# Design review: a minibinder against a Desulfitibacter isochorismatase-like protein

The starting design was an 82-residue minibinder that laid two helices and their connecting loop against a largely helical face of its target, an isochorismatase-like domain-containing protein from Desulfitibacter (possibly one domain of it).

Target sequence: MIIVNCINKYFDLNGEKYLGNNCQQVIRNIREKLIIARKVGNPVIYVNDGMPQPKTKRQKFNNAVKEELELLAGESVIYTDTISSFYNTSLEMELDRKNINEIILVGAHTNTTIFFTAVEARIRGLSVIAFEECIISNDKIAHAVFINQMVKNHGIEVF

Starting design: RRRRRRRRRRRRKRELEREFERALNSIKLFVDYFPGYSSEMLDSLFDDVEEIFEEWAKDDLDDEELEEKKKRFEEFKEEIRQ

Modelled complex:
Amino acid sequence: MIIVNCINKYFDLNGEKYLGNNCQQVIRNIREKLIIARKVGNPVIYVNDGMPQPKTKRQKFNNAVKEELELLAGESVIYTDTISSFYNTSLEMELDRKNINEIILVGAHTNTTIFFTAVEARIRGLSVIAFEECIISNDKIAHAVFINQMVKNHGIEVF
Amino acid sequence: RRRRRRRRRRRRKRELEREFERALNSIKLFVDYFPGYSSEMLDSLFDDVEEIFEEWAKDDLDDEELEEKKKRFEEFKEEIRQ
């Protein structure tokens, strides 16, 4: 399970780029999937576009993983400064080391990091699963368009 | 009242137009990142944008405003295909 940008910056009411009222429900939906993944022993990887070493109290808040999704010992955090979770990161290496051939993508944003990561995973020969209730964007048109494109053109299973 | 309805409609219109432009920008970023995206896949992507935008805009934009956005979208498609 790959949890993308579920940080307070986007998902907390006080986050600097808060995605809106639907965030709380999306976090609850992601938490339900996370609990199942942990129960069955599936690996969990966090991918965050935030600062690896935030300095101020405000930066530490914005870059922290949403409380409801607090990571456990042995779960990995990957930091990215690009639109793809694979580019210049350890993500491919971590998936290979764990013999992962199928990923579940959750988080933000549907039309950027989620979609780009999903398409790149498919190109690399991975199976990709997304849940519509577990992905979100600040752009409702792009959200709908890119979900359709995941299914139509990229062989991504969206539930 | 009439003034309050007008103000709400204008705000929804501006929000919808901003969402439209951001969706186009997301398409441009994707095509630039994946230059091997086929013409058929681009056509499918463009058709989805057009269908979804027109459905969501039909209550907020009049026929002239919709035609203006269709023109903007055709210019965008030409830009992407170059």
């Amino acid at each position: 399970m790959i949890i993308v940008n579920c940080i307070n910056k986007y998902f907390d009411l006080n986050g600097e780029k808060y995605l809106g009222n639907n965030c709380q429900q999306v976090i609850r939906n992601i938490r339900e999937k996370l609990i199942i993944a942990r129960k069955v022993g599936n690996p969990v990887i966090y991918v965050n576009d935030g600062m690896p070493q935030p300095k101020t109290k405000r930066q530490k808040f914005n870059n922290a993983v949403k409380e409801e999704l607090e990571l456990l010992a042995g779960e990995s955090v990957i930091y990215t400064d690009t639109i793809s979770s694979f580019y210049n990161t350890s993500l491919e290496m971590e998936l290979d080391r764990k013999n992962i051939n199928e990923i579940i993508l959750v988080g933000a944003h549907t039309n950027t990091t989620i979609f780009f990561t999903a398409v790149e995973a498919r190109i690399r020969g991975l199976s990709v699963i997304a849940f519509e209730e577990c992905i979100i964007s600040n752009d409702k048109i792009a959200h709908a368009v890119f979900i359709n494109q995941m299914v139509k053109n990229h062989g991504i299973e969206v539930f | 009242r009439r003034r309050r309805r007008r103000r709400r409609r204008r705000r929804r219109k501006r929000e919808l137009e901003r969402e439209f432009e951001r969706a186009l920008n997301s398409i441009k970023l994707f095509v630039d990142y994946f230059p091997g995206y086929s013409s058929e896949m681009l056509d499918s992507l463009f058709d989805d944008v057009e269908e979804i935008f027109e459905e969501w805009a039909k209550d907020d934009l009049d026929d002239e405003e919709l035609e203006e956005k269709k023109k903007r979208f055709e210019e965008f498609k030409e830009e992407i295909r170059q």

The binder's first helix ran from the target's D139 and I141, past N111 and F146, to a hydrophobic patch around F116, where binder F30, Y33 and F34 gathered. The second helix returned along the target's H154, Q149 and V145. All structures and effects on binding were computed, not measured.

Each design was compared with the best so far, called the reference. Changed positions belong to the binder, and the residues they touched belong to the target.

## Design 1

L to V at position 29 came with F to Y at position 34. L29 had grazed I83 and F116, while F34 had packed against F116, V119 and I123. Versus the start, this design was predicted to bind worse and was dropped. Both Y34 and binder F30 lost V119, and binder Y33 lost its hydrogen bond to E120. The added hydroxyl may have suited this hydrophobic patch poorly, though the shorter V29 also lost F116.

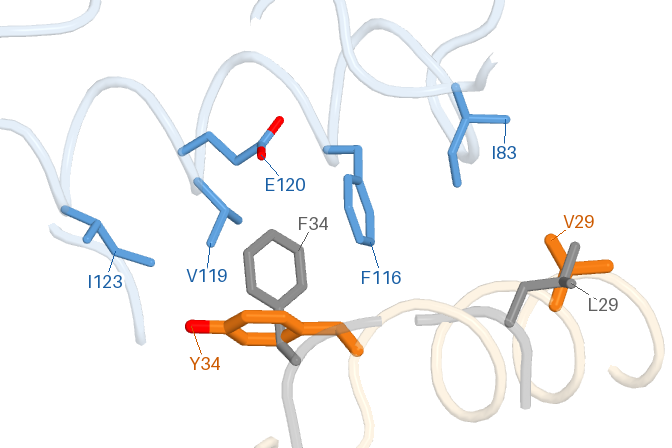
F34Y and L29V near target I83, F116, V119 and I123, with old side chains gray, new ones orange and target residues blue. These views use one predicted model apiece and draw its polar contacts as dashes; the discussion ignores those that don't recur across predictions.

## Design 2

The binder was altered by E to D at position 19 and S to N at position 26. E19 had lain against I141 and the like-charged D139, and S26 had hydrogen-bonded to N111 and touched F146. The predicted grip tightened, making this the reference. D19 added a hydrogen bond to the K140 backbone, and N26 bonded to both the side chain and backbone of N111. Either new backbone bond could have anchored the first helix.

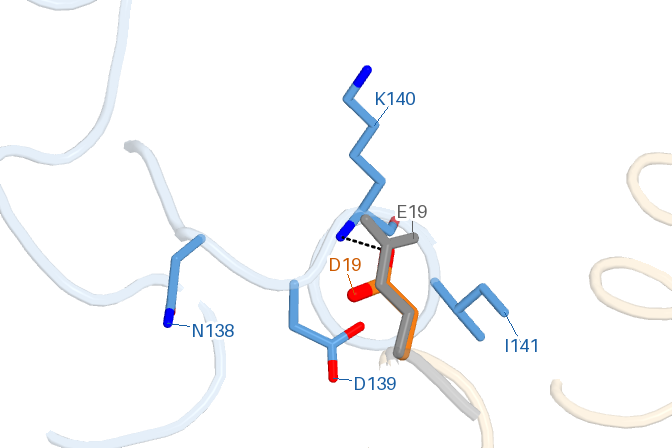
E19D beside target D139, K140 and I141.

## Design 3

The changes were N to K at position 26, F to G at position 30 and F to E at position 34. N26 had held N111, and the phenylalanines had covered F115, F116, V119 and I123. The predicted effect was severely detrimental, and the reference stood. No reliable pose emerged, plausibly because both rings were gone and a charge now faced the hydrophobic patch.

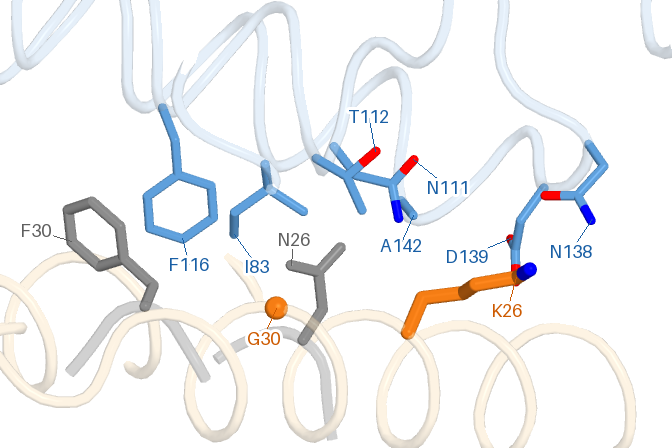
N26K and F30G near target N111, T112 and F116.

## Design 4

This design combined D to T at position 19, A to Y at position 23 and L to I at position 29. D19 had bonded to the K140 backbone, A23 had sat against D139 and A142, and L29 against F116. It was predicted to bind far worse than the reference and was discarded. The model could not place it confidently. Tyrosine may have overfilled alanine's space, but no contacts were available to check this.

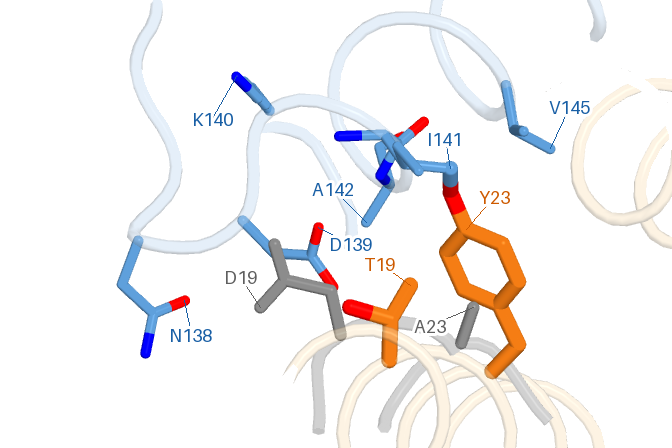
A23Y and D19T near target D139, K140, I141 and A142.

## Design 5

The binder took F to L at position 30, Y to F at position 37 and S to G at position 44. F30 had packed on F115, F116 and V119, Y37 had hydrogen-bonded to Q149 and H154, and S44 to Q149. Its modelled grip loosened greatly, so nothing was kept. The pose was again uncertain. Removing both hydroxyls may have unmoored the second helix, although the lost ring at 30 could also have mattered.

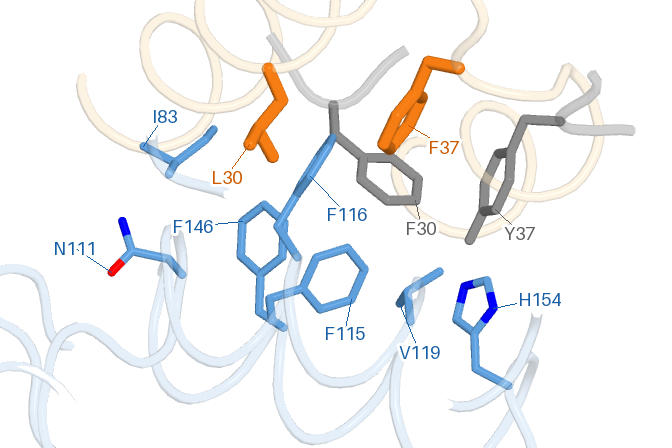
F30L and Y37F near target F115, F116, V119 and H154.

## Design 6

N to D at position 26 joined F to L at position 30 and Y to K at position 37. The old residues had engaged N111, the F115 patch, and Q149 and H154, respectively. The computed effect was strongly unfavorable, and the reference stayed. D26 lost the N111 backbone bond and brought a negative charge near D139, probably a repulsive pairing. L30 traded V119 for F146, and K37 found no stable partner.

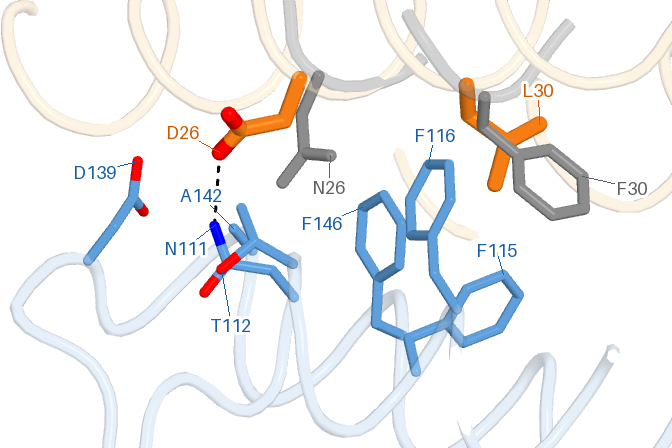
N26D and F30L near target N111, F115, F116 and D139.

## Design 7

The changes were D to N at position 19, which had bonded to the K140 backbone, and F to Y at position 30, which had packed on F115, F116 and V119. Versus the reference, predicted binding was far worse, and both were dropped. N19 removed the like-charge pairing with D139 but lost the backbone bond. Y30 reached H154 and left V119. The new hydrogen bond apparently did not offset these losses.

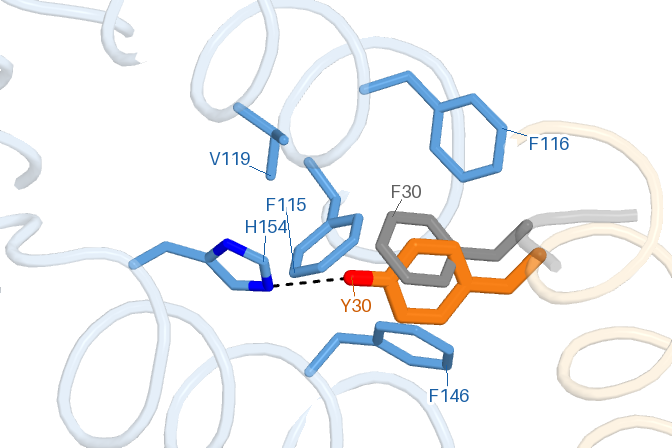
F30Y among target F115, F116, V119 and H154.

## Design 8

The binder was altered by N to W at position 26, the partner of N111, and F to Y at position 34, which had covered F116, V119 and I123. Its predicted hold weakened sharply, leaving the reference in place. W26 packed on N111, T112 and F146 without hydrogen bonding, and Y34 kept only I123. Bulk seemed a poor substitute for the amide, though Y34 may have shared the blame.

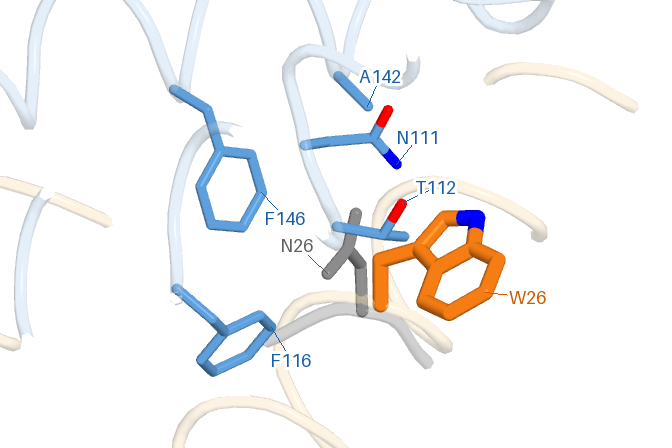
N26W near target N111, T112 and F146.

## Design 9

This design made Y to R at position 33, F to N at position 34 and F to W at position 53. Y33 had touched I83, S84, F116 and E120, F34 the hydrophobic patch, and F53 I141. The predicted effect was highly detrimental, and it was set aside. None of the new residues held a steady contact, and binder N26 lost packing too. Polar replacements probably could not cover the surface that the rings had buried.

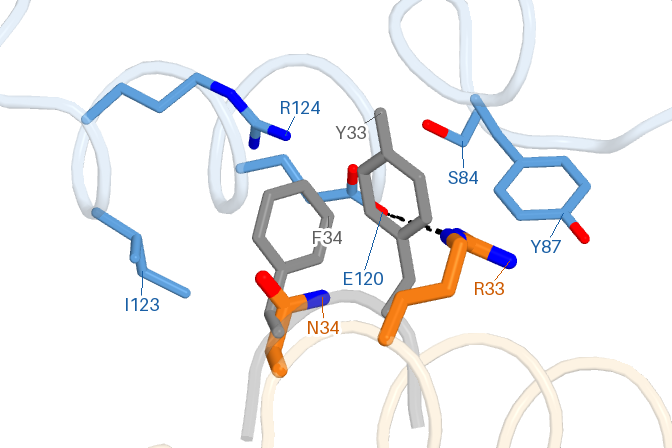
Y33R and F34N near target S84, Y87, E120 and I123, with the old binder laid onto the new pose.

## Design 10

The second helix received M to Q at position 41, I to V at position 52 and W to Y at position 56. M41 had touched N153, I52 had packed on A144 and V145, and W56 on K140, I141 and A144. This design was predicted to bind better and became the reference. Q41 gained a backbone hydrogen bond with N153, V52 added I141, and Y56 kept only K140. Smaller side chains may have let the helix settle, as binder D48 now reached N148.

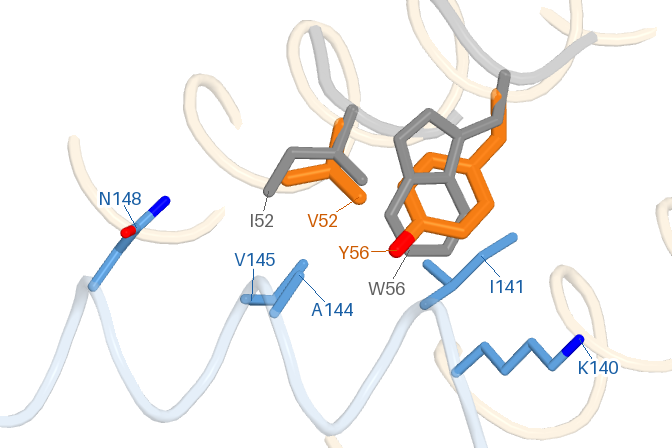
I52V and W56Y near target K140, I141, A144 and V145.

## Design 11

The binder took F to Y at position 30, Y to W at position 33 and Q to N at position 41. F30 and Y33 had flanked F116, and Q41 had bonded with N153. The computed grip loosened, and the reference was retained. W33 added Y87 and a bond to E120, but Y30 again exchanged V119 for H154, and N41 lost its hydrogen bond. Binder R22 and A23 also lost contacts, suggesting that the first helix had shifted.

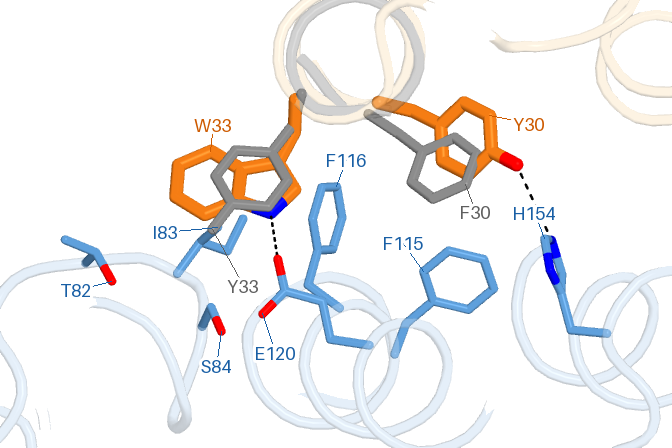
Y33W and F30Y near target I83, F115, F116, E120 and H154.

## Design 12

N to I at position 26 came with Y to T at position 37. N26 had hydrogen-bonded to N111, and Y37 to Q149, N153 and H154. The predicted effect was detrimental, so neither was kept. I26 packed on T112, F116 and F146 but could not make the amide's bonds. T37 was probably too short to reach the target.

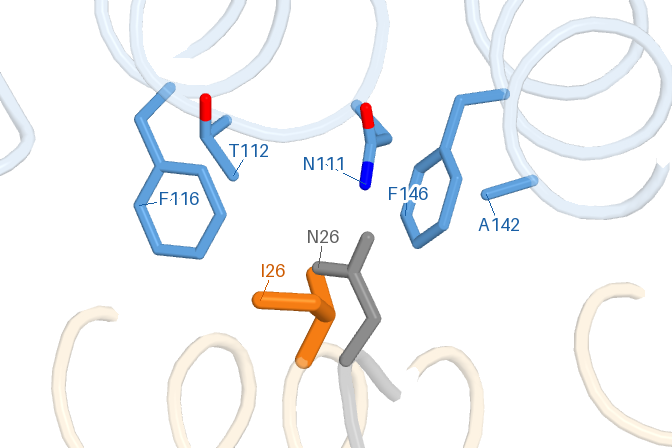
N26I near target N111, T112, F116 and F146.

## Design 13

The changes were N to D at position 25, Y to L at position 37 and V to A at position 52. N25 had lacked a steady contact, Y37 had engaged Q149, N153 and H154, and V52 had packed on I141, A144 and V145. Versus the reference, the design was expected to bind worse and was dropped. D25 remained unengaged, L37 only brushed H154, and A52 only brushed I141 and V145. Both shortened side chains likely left gaps.

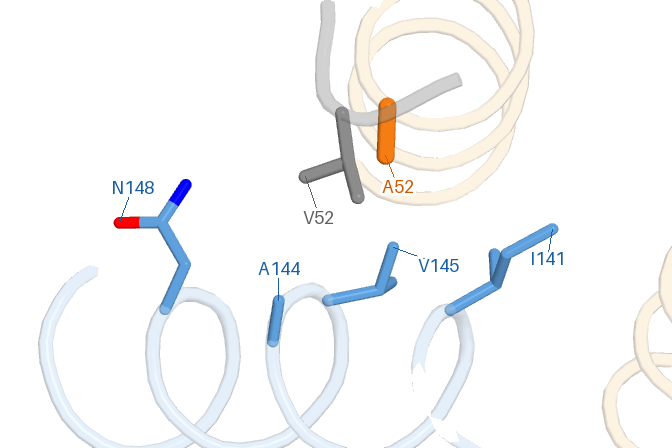
V52A beside target I141, A144 and V145.

## Design 14

The binder was altered by L to I at position 16, R to G at position 22 and Q to F at position 41. L16 had grazed I141, R22 had formed a salt bridge with D139, and Q41 had bonded with N153. Its predicted grip tightened, and it became the reference. F41 packed on N153 and H154, I16 still grazed I141, and G22 gave up the salt bridge. Binder D19 and Y33 regained their bonds to K140 and E120. The new ring may have helped, but its share was not isolated.

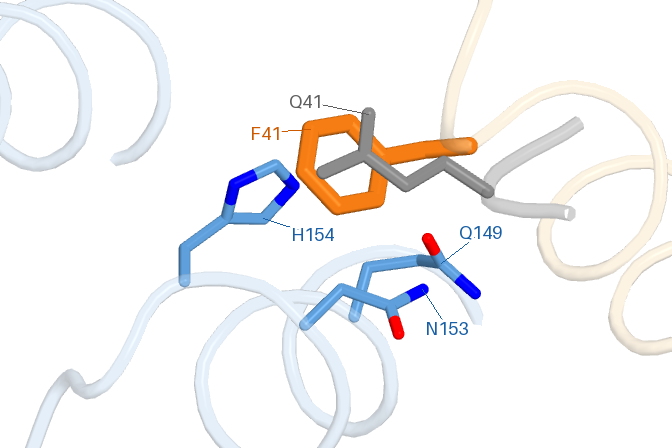
Q41F near target Q149, N153 and H154.

## Design 15

This design combined D to K at position 19, Y to H at position 37 and L to T at position 45. D19 had bonded to the K140 backbone, Y37 had spanned V119, I123 and H154, and L45 had packed on F146 and Q149. The predicted effect was severely detrimental, and the reference held. K19 bonded to the N138 backbone but formed no salt bridge with D139. H37 disengaged, and T45 bonded to Q149 but lost F146. Lost packing probably outweighed the new polar contacts.

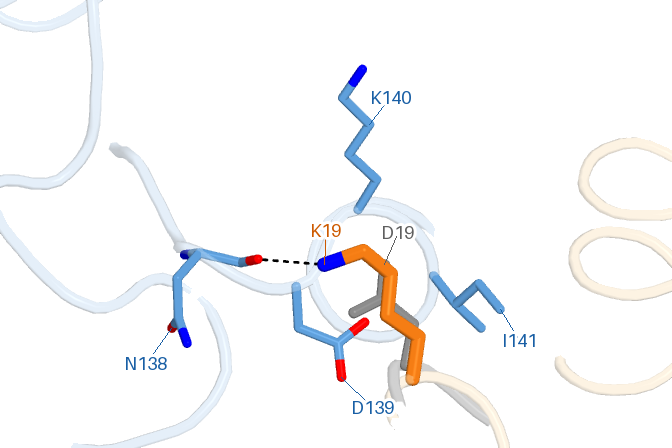
D19K beside target N138, D139, K140 and I141.

## Design 16

F to Y at position 30 came with S to N at position 44. F30 had rested on F115, and S44 had hydrogen-bonded to Q149 and N153. Predicted binding was worse than the reference's, and both were dropped. Y30 added F146, Q149 and a bond to H154, but N44 made no lasting contact and binder N26 lost its N111 backbone bond. Those broken bonds may have cost more than the tyrosine supplied.

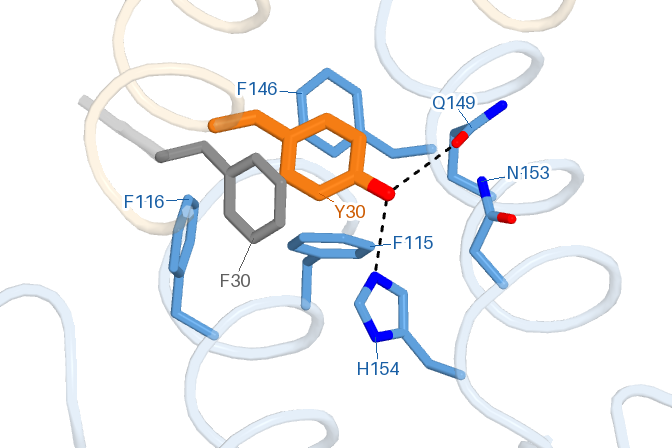
F30Y among target F115, F146, Q149 and H154.

## What the predictions favored

Design 14, which also carried the changes from designs 2 and 10 except Q41, was the best overall. It had a confidently modelled interface and was predicted to bind far better than the start.

Final design: RRRRRRRRRRRRKREIERDFEGALNNIKLFVDYFPGYSSEFLDSLFDDVEEVFEEYAKDDLDDEELEEKKKRFEEFKEEIRQ

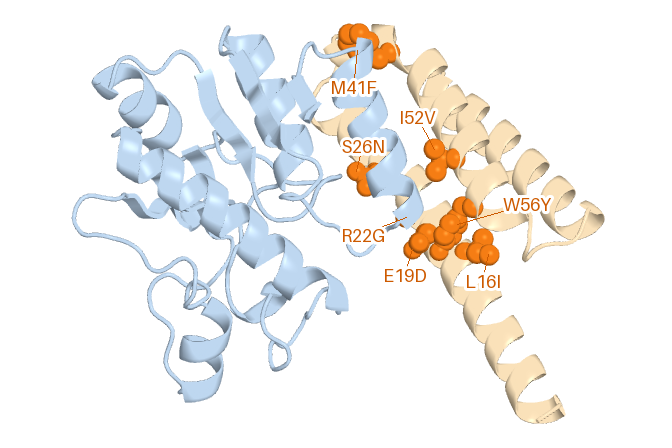
The final complex, with the target pale blue, the binder pale orange and side chains that differ from the start as orange spheres.

The predictions favored an aromatic core, with binder F30 on target F115, Y33 between I83 and E120, F34 on F116, V119 and I123, and Y37 reaching H154. Phenylalanine at 41 was well accommodated against N153 and H154. Around the core they favored compact polar residues: binder D19 at the target's K140 backbone, N26 at N111, S44 at Q149 and N153, and D48 paired with K152. Hydrophobic binder residues at 45, 49, 52 and 53 covered the target's F146, V145 and I141, with valine sufficient at 52 and Y56 alongside. The salt bridge from binder position 22 appeared dispensable.

The predictions argued against tyrosine or non-aromatic residues at 30 and 34, the tested replacements for D19, N26 and Y37, bulk at 23 and alanine at 52. Because every design combined several changes, these preferences remained inferences, best supported where different substitutions repeatedly fared worse.